Student: The target is a MarR family winged helix-turn-helix transcriptional regulator from Actinomycetota.

Target sequence: MSPRTSSRLVAKPVPSLSYVVGRLDKALASAMGEKVAKYGVTLPQYTALSVLEIQSGLSNAQLARRAFVRPQSMMQVVSELERKGLIERALEPDNGRILRTKVTKAGHRLLEDCNNDVAELEKEMLADVAPADRDIVLEALISCVRRLGGGLLTSSRADESSA

Starting minibinder: DDDFFEQFDSINTDVPISDEFREAFQVQLPFLMMRYKQALKEGKTKKAEIYKQFIKELEQEYYDVVKEVAEEQ

Folding the sequences together gives this model.
């Protein structure tokens, strides 16, 4: 064992970066689920609402694809959102085979509340991270993702190289 | 509008991928959409386009896995 690695064997319980990233991912999912459950919706329901707010008029199949919901679950997701008064559905006047889905006023209000709580989650996640360190952490993680071929063709590339 | 989401209508999505896999993407999409909407509200169209590109990358990442699983069947 080299001398450099012995100083890095800081006794223990120092988890690896890759393990911590996985734990953070799962903690974030759990926390988000709790935030939206407060308003009586599941994560798939919240995600479907988020999609519909930006792009209305999707079929159930299209919505399932865009919200990453299992196709056979999508009918239940849509039915629950409709039962809760968060969306409304109507057959397209020009094409009776296509359901046009629209987020209701109540749906927009619920989505805004969920979004506010979810946005606070990111602030809470970073509460003990000094502001000066936040950009360093982000850049380091982006570099790791790129090195592993994970994309994130950056905003800096879009802002600078293509302008 | 519909250029926001693209090119996945022909993909076989009835494949055995886990709910945990789907959940990871369901978590990230609202974050990106919130940032996209905020950038639009602030009139920062270049920033909004970047978040739209991140959403497209998220979708592509998901459907690369869906395609791979579909091909194994």
């Amino acid at each position: 064992m080299s001398p450099r690695t012995s100083s890095r064997l800081v006794a223990k319980p120092v988890p690896s970066l890759s393990y911590v990233v996985g734990r953070l991912d799962k903690a974030l999912a759990s926390a988000m689920g709790e935030k939206v459950a407060k308003y009586g919706v599941t994560l798939p329901q919240y995600t479907a609402l988020s999609v519909l707010e930006i792009q209305s008029g999707l079929s159930n199949a299209q919505l399932a694809r865009r919200a990453f919901v299992r196709p056979q679950s999508m009918m239940q997701v849509v039915s629950e959102l409709e039962r809760k008064g968060l969306i409304e559905r109507a057959l397209e006047p020009d094409n009776g085979r296509i359901l046009r889905t629209k987020v209701t006023k109540a749906g927009h209000r619920l989505l805004e509340d969920c979004n506010n709580d979810v946005a606070e989650l990111e602030k809470e996640m970073l509460a003990d991270v000094a502001p000066a360190d936040r950009d360093i952490v982000l850049e380091a993680l982006i570099s790791c993702v790129r090195r592993l071929g994970g994309g994130l063709l950056t905003s800096s590339r879009a802002d600078e190289s293509s302008a | 509008d519909d250029d926001f989401f693209e090119q996945f209508d022909s993909i076989n999505t009835d494949v055995p991928i886990s709910d945990e896999f789907r959940e990871a993407f369901q978590v990230q999409l609202p974050f990106l959409m919130m940032r996209y909407k905020q950038a639009l509200k602030e009139g920062k169209t270049k920033k909004a386009e970047i978040y739209k590109q991140f959403i497209k990358e998220l979708e592509q990442e998901y459907y690369d896995v869906v395609k791979e699983v579909a091909e194994e069947q």

Tutor: All structures and binding outcomes here are computed predictions, not measurements.

Student: What's the predicted effect of E59Y on binding?

Tutor: Positive. Glu59, in the binder's third helix, touches target Phe68. Tyrosine keeps that contact, lies against target Arg66 and hydrogen-bonds to its backbone. A ring with a hydroxyl seems to suit this mix of nonpolar and polar partners. This mutant becomes the baseline.

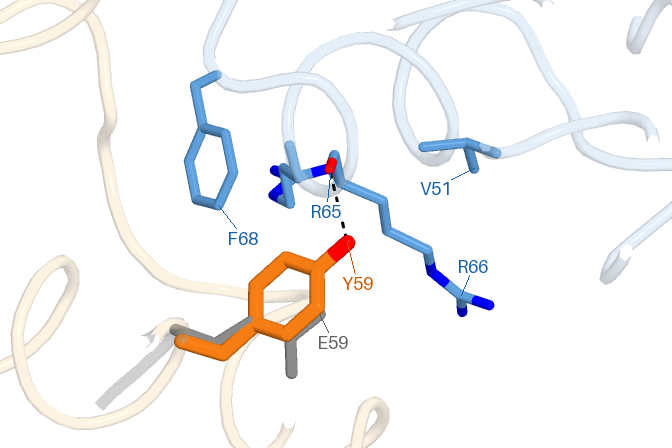
E59Y near target Arg66 and Phe68, with the old side chain gray, the new one orange and target residues blue. Dashes in these pictures mark polar contacts in a single prediction; a bond that most other predictions lack is treated as absent in the text.

Student: Would R22K, F25L, V27L and M33F together make the binder better?

Tutor: Probably not; it looks worse. In the binder's second helix, Lys22 only grazes target Arg70, Leu27 adds target Leu43, and Leu25 and Phe33 keep their predecessors' partners. Binder Glu23 and Leu58 lose their contacts, which may contribute, but no single mutation can be blamed.

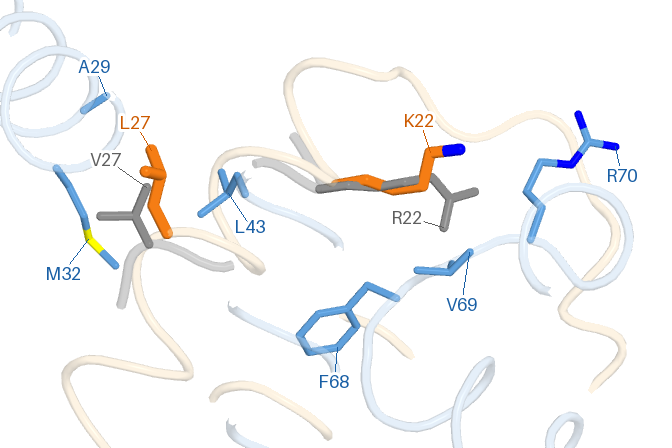
V27L and R22K near target Ala29, Met32, Leu43 and Arg70.

Student: Tell me whether Q28R leaves predicted binding better or worse than the baseline.

Tutor: Neither; it looks about equal. Gln28, in the second helix, just brushes target Leu28, while arginine forms a salt bridge with target Asp25. Perhaps water competes too well for those charges.

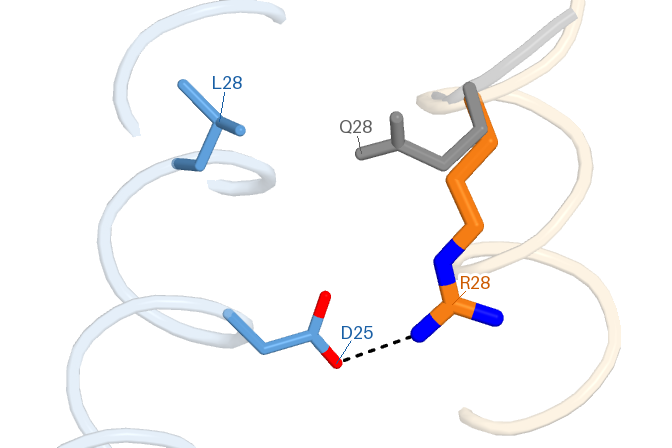
Q28R near target Asp25 and Leu28.

Student: What do E23M, Q26Y, V27M and K37V do to the complex's predicted strength?

Tutor: They weaken it. Along the second helix, Met23 lets go of target Ala29 and Leu43, and Met27 trades target Met32 for Leu28. Tyr26 lacks glutamine's hydrogen bond to the target's Phe68 backbone, and Val37 cannot keep the salt bridge to target Glu53. Those polar losses may matter.

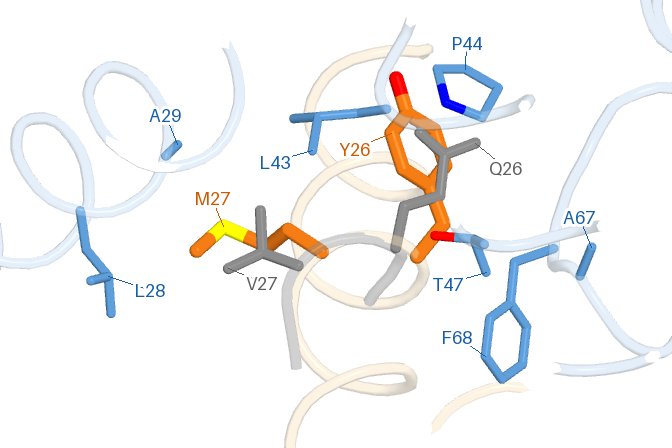
Q26Y and V27M near target Leu28, Ala29, Thr47 and Phe68.

Student: What effect is expected from E23R?

Tutor: A neutral one. Arginine rests against target Ala29 and Leu43 as glutamate did. Both partners are nonpolar, so the side chain's carbon stem may count more than its charge.

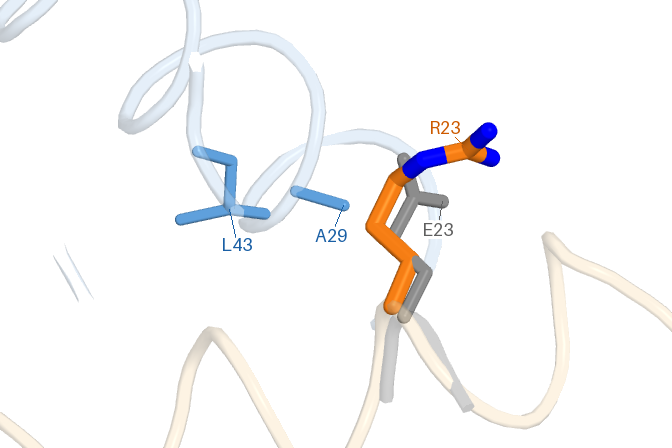
E23R near target Ala29 and Leu43.

Student: Would K44D improve the binder?

Tutor: Probably not; it looks unchanged. In this binder loop, neither lysine nor aspartate has a lasting contact with the target.

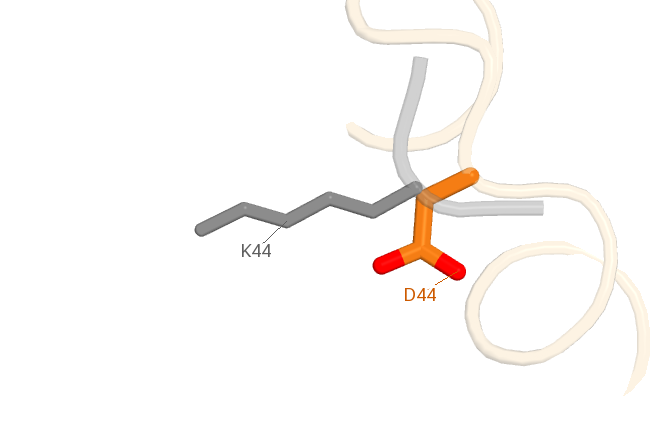
K44D, with no target residue close enough to draw.

Student: Do D9E, S18A, R22Y and Q26E leave predicted binding better or worse?

Tutor: Far worse. Glu9, in the first helix, gains a salt bridge to target Arg66, the loop residue Ala18 stays marginal, and Tyr22 adds target Phe68. But Glu26 keeps only target Leu43, losing Pro44, Thr47 and Phe68. It is a likely suspect, since glutamate brings a charge and lacks glutamine's hydrogen-bond donor.

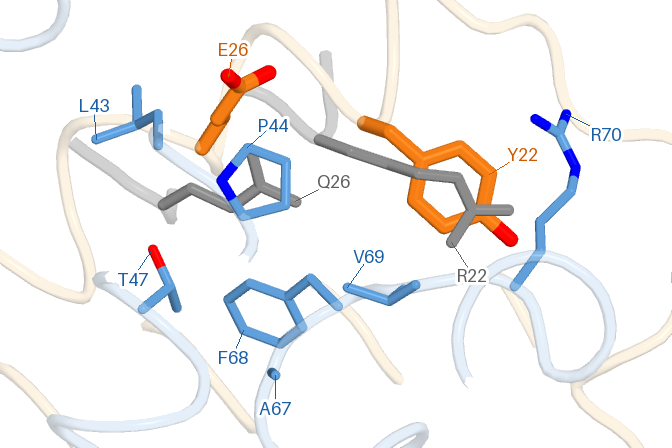
Q26E and R22Y near target Leu43, Thr47, Phe68 and Arg70.

Student: What does E61Q do to the modelled strength of the complex?

Tutor: Nothing notable. This third-helix position makes no stable target contact, with or without its charge.

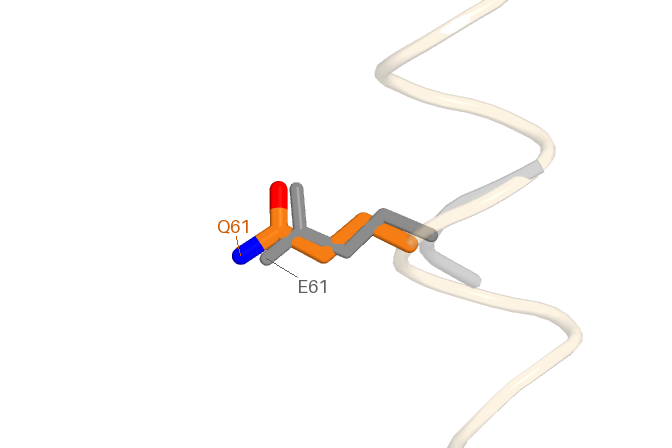
E61Q, with no target residue within drawing range.

Student: What's the predicted effect of E23R, P30V, M33L and K44D combined?

Tutor: Positive. Pro30, in the second helix, touched target Tyr46; valine also reaches Met32 and Thr47, and restores a backbone NH to the helix. Leu33 keeps target Ser50 and Val51 but drops Ile54, while Arg23 keeps only Leu43. E23R and K44D were neutral alone, which points toward P30V or M33L without separating them. All four enter the baseline.

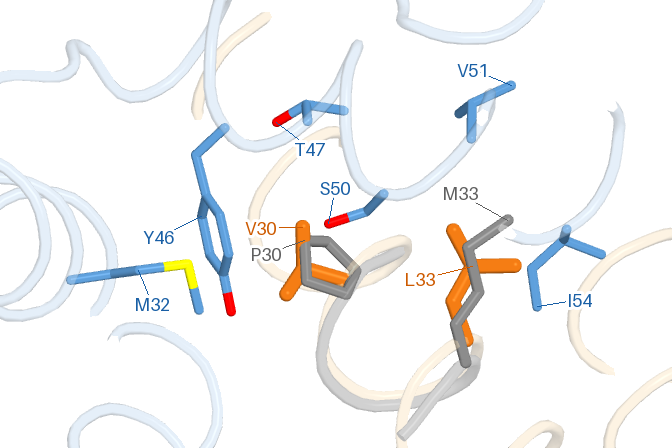
P30V and M33L near target Met32, Tyr46, Thr47, Ser50 and Val51.

Student: Would L29I, V30S, F54L and Y63E improve on that?

Tutor: Probably not; it looks worse. Ile29 still meets target Phe68, and Leu54 still meets Leu152. Ser30 hydrogen-bonds to target Thr47 but offers Met32 and Tyr46 less nonpolar surface. Glu63, in the third helix, loses tyrosine's hydrogen bond to the target's Arg65 backbone, and binder Ile11 also releases Arg65. Any of these losses could contribute.

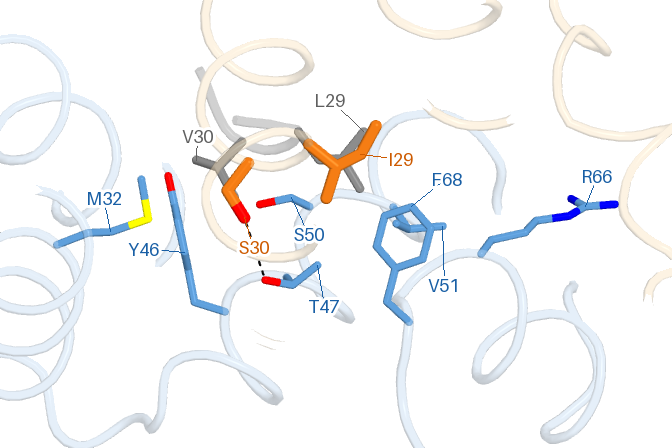
V30S and L29I near target Met32, Tyr46, Thr47 and Phe68.

Student: Is binding expected to be better or worse with Q26F, K37R, E61Q and Y63K?

Tutor: Worse. Arg37 preserves the salt bridge to target Glu53, and Gln61 gives up only a faint contact. Phe26 spreads over more of the target but cannot hydrogen-bond to the Ala67 and Phe68 backbone. Lys63 loses target Arg65, as do binder Phe8 and Ile11. Extra packing apparently fails to repay the missing hydrogen bonds.

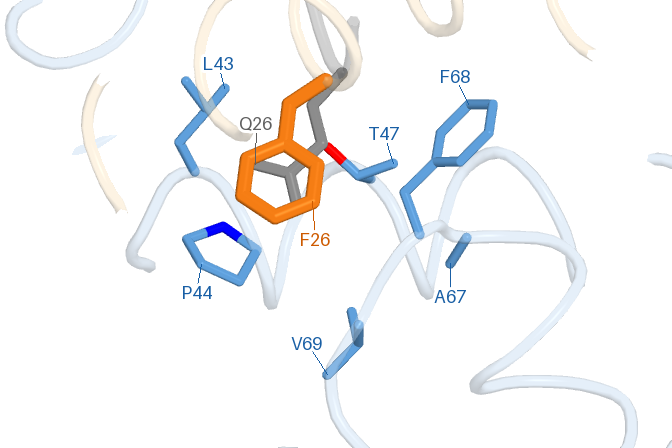
Q26F near target Leu43, Thr47, Ala67 and Phe68.

Student: What do F8K, D19A, R22I and E57Q do to predicted binding strength?

Tutor: They weaken it. Binder positions 8 and 9 lose their backbone hydrogen bonds to target Arg65, and Ala19 gives up the salt bridge to target Arg70. Ile22 adds target Phe68 and Gln57 bonds to the target's Gly151 backbone, but that seems too little compensation.

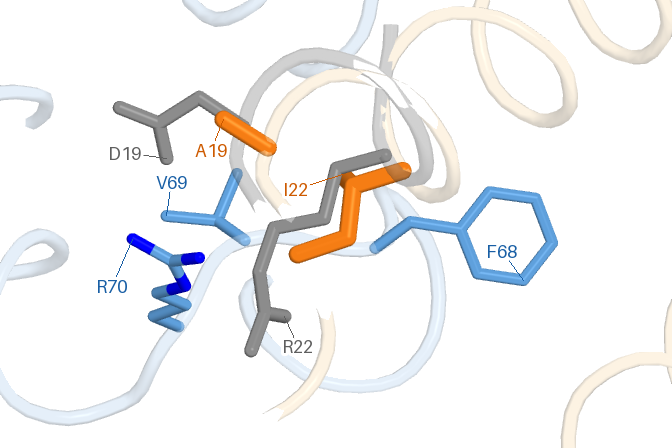
R22I and D19A near target Phe68 and Arg70.

Student: And the predicted effect of R22I alone?

Tutor: Neutral. Isoleucine removes a positive charge beside target Arg70 and adds contact with Phe68, yet neither brings a clear benefit. The previous mutant's decline therefore probably involves its other mutations.

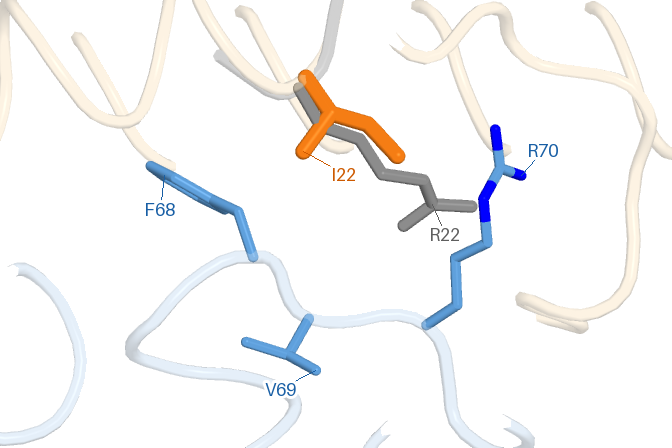
R22I near target Phe68, Val69 and Arg70.

Student: Would F5L, R22E, L33E and Y62I make a better binder?

Tutor: Probably not; it looks far worse. Leu5 and Ile62 keep target Arg66 and Phe68 respectively, with smaller side chains, while Glu22 swaps Arg70 for Phe68. Glu33 hydrogen-bonds to target Ser50 but puts a charge against nonpolar Val51 and Ile54, which is plausibly costly. Binder Phe8 and Ile11 also lose target Arg65.

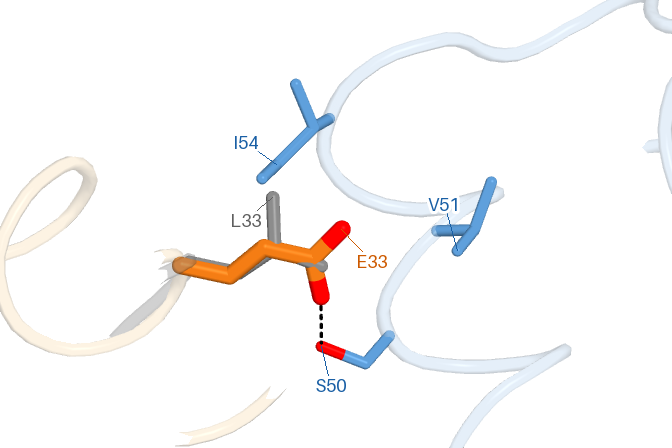
L33E near target Ser50, Val51 and Ile54.

Student: Tell me whether Q26L, F31W, Y36V and E61H leave modelled binding better or worse.

Tutor: Far worse. Leu26 keeps glutamine's packing partners but not its hydrogen bonds to the target's Ala67 and Phe68 backbone. Trp31 adds target Glu122, though its bulk may crowd the patch of Met32, Val118 and Leu121. Val36 and His61 lose only glancing contacts. The contacts alone don't explain so large a drop.

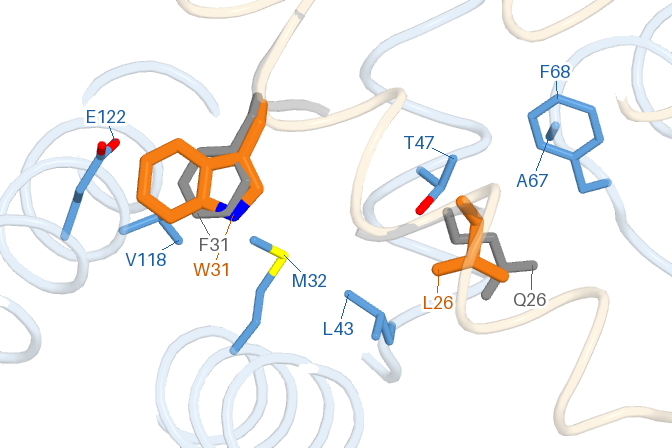
Q26L and F31W near target Met32, Ala67, Phe68, Val118 and Glu122.

Student: What is M34R expected to do to the complex's strength?

Tutor: Nothing notable. Both side chains reach from the second helix to target Asn115, Val118 and Ala119, so arginine's long stem may stand in for methionine.

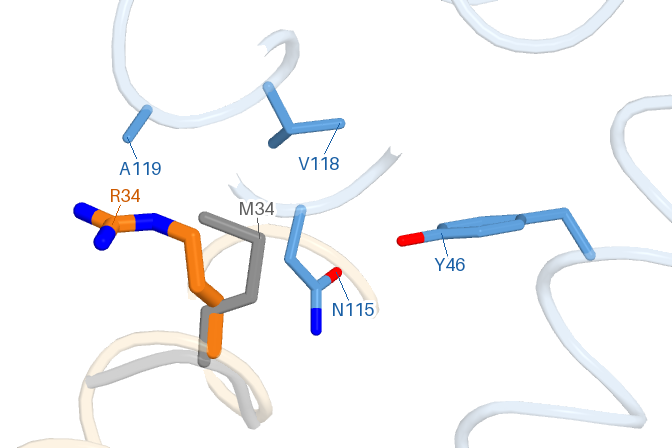
M34R near target Asn115, Val118 and Ala119.

Student: What's the predicted effect of A24V, L29F, R35Y and K47Y?

Tutor: Negative. Val24 still only skims target Asp25, and Tyr47 stays off the interface. Phe29 adds target Thr47 and Val51, but binder Val30 and Leu33 respectively lose those same partners, suggesting crowding. Tyr35 replaces the salt bridge to target Glu122 with a hydrogen bond, which may also hurt.

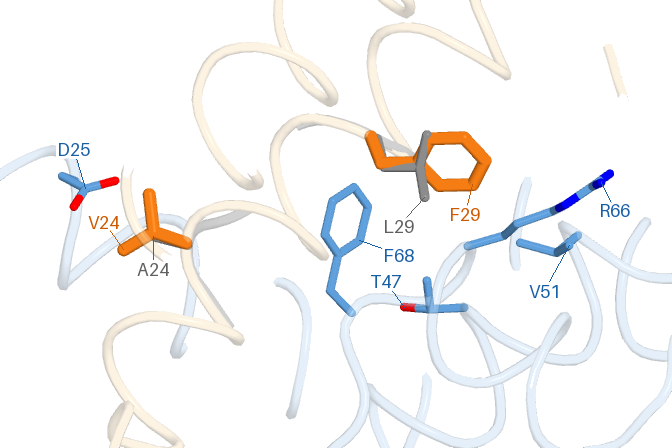
L29F and A24V near target Asp25, Thr47, Val51 and Phe68.

Student: Which design is best overall?

Tutor: The one carrying E23R, P30V, M33L, K44D and E59Y. It is predicted to bind better than the starting design, with a confidently modelled interface.

Final sequence: DDDFFEQFDSINTDVPISDEFRRAFQVQLVFLLMRYKQALKEGDTKKAEIYKQFIKELYQEYYDVVKEVAEEQ

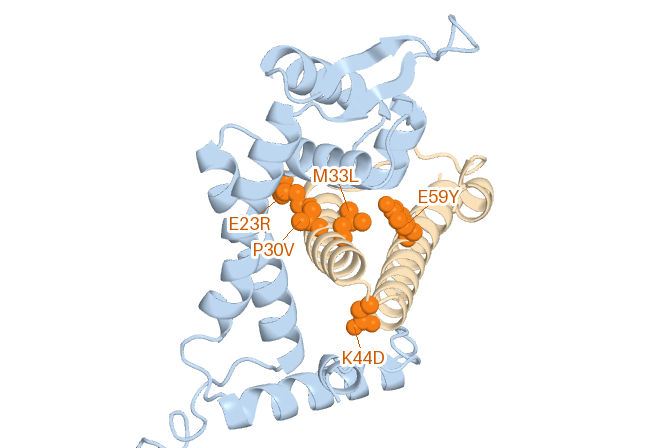
The final complex, with the target pale blue, the binder pale orange and side chains that differ from the start as orange spheres.

Student: So what does this target want from a binder?

Tutor: The predictions favor nonpolar side chains around target Phe68, supplied by binder Phe25, Leu29, Leu58, Tyr59 and Tyr62. Tyr59, which also bonds to the target's Arg66 backbone, is the only gain traced to a single mutation. Along the second helix, they favor Val30 and Leu33 against target Met32, Tyr46, Thr47 and Val51, with Phe31 beside Val118.

They also favor keeping the polar anchors: binder Gln26 to the target's Ala67 and Phe68 backbone, and binder Tyr63 and the backbone of residues 8, 9 and 11 to target Arg65. The best design retains salt bridges from binder Asp19, Arg35 and Lys37 to target Arg70, Glu122 and Glu53 respectively.

The changes to avoid are replacing Gln26 or Tyr63, putting serine at 30 or glutamate at 33, and enlarging 29 or 31, though each appeared only alongside other mutations. Single changes of charge at binder positions 22, 23, 28, 34, 44 and 61 make little predicted difference.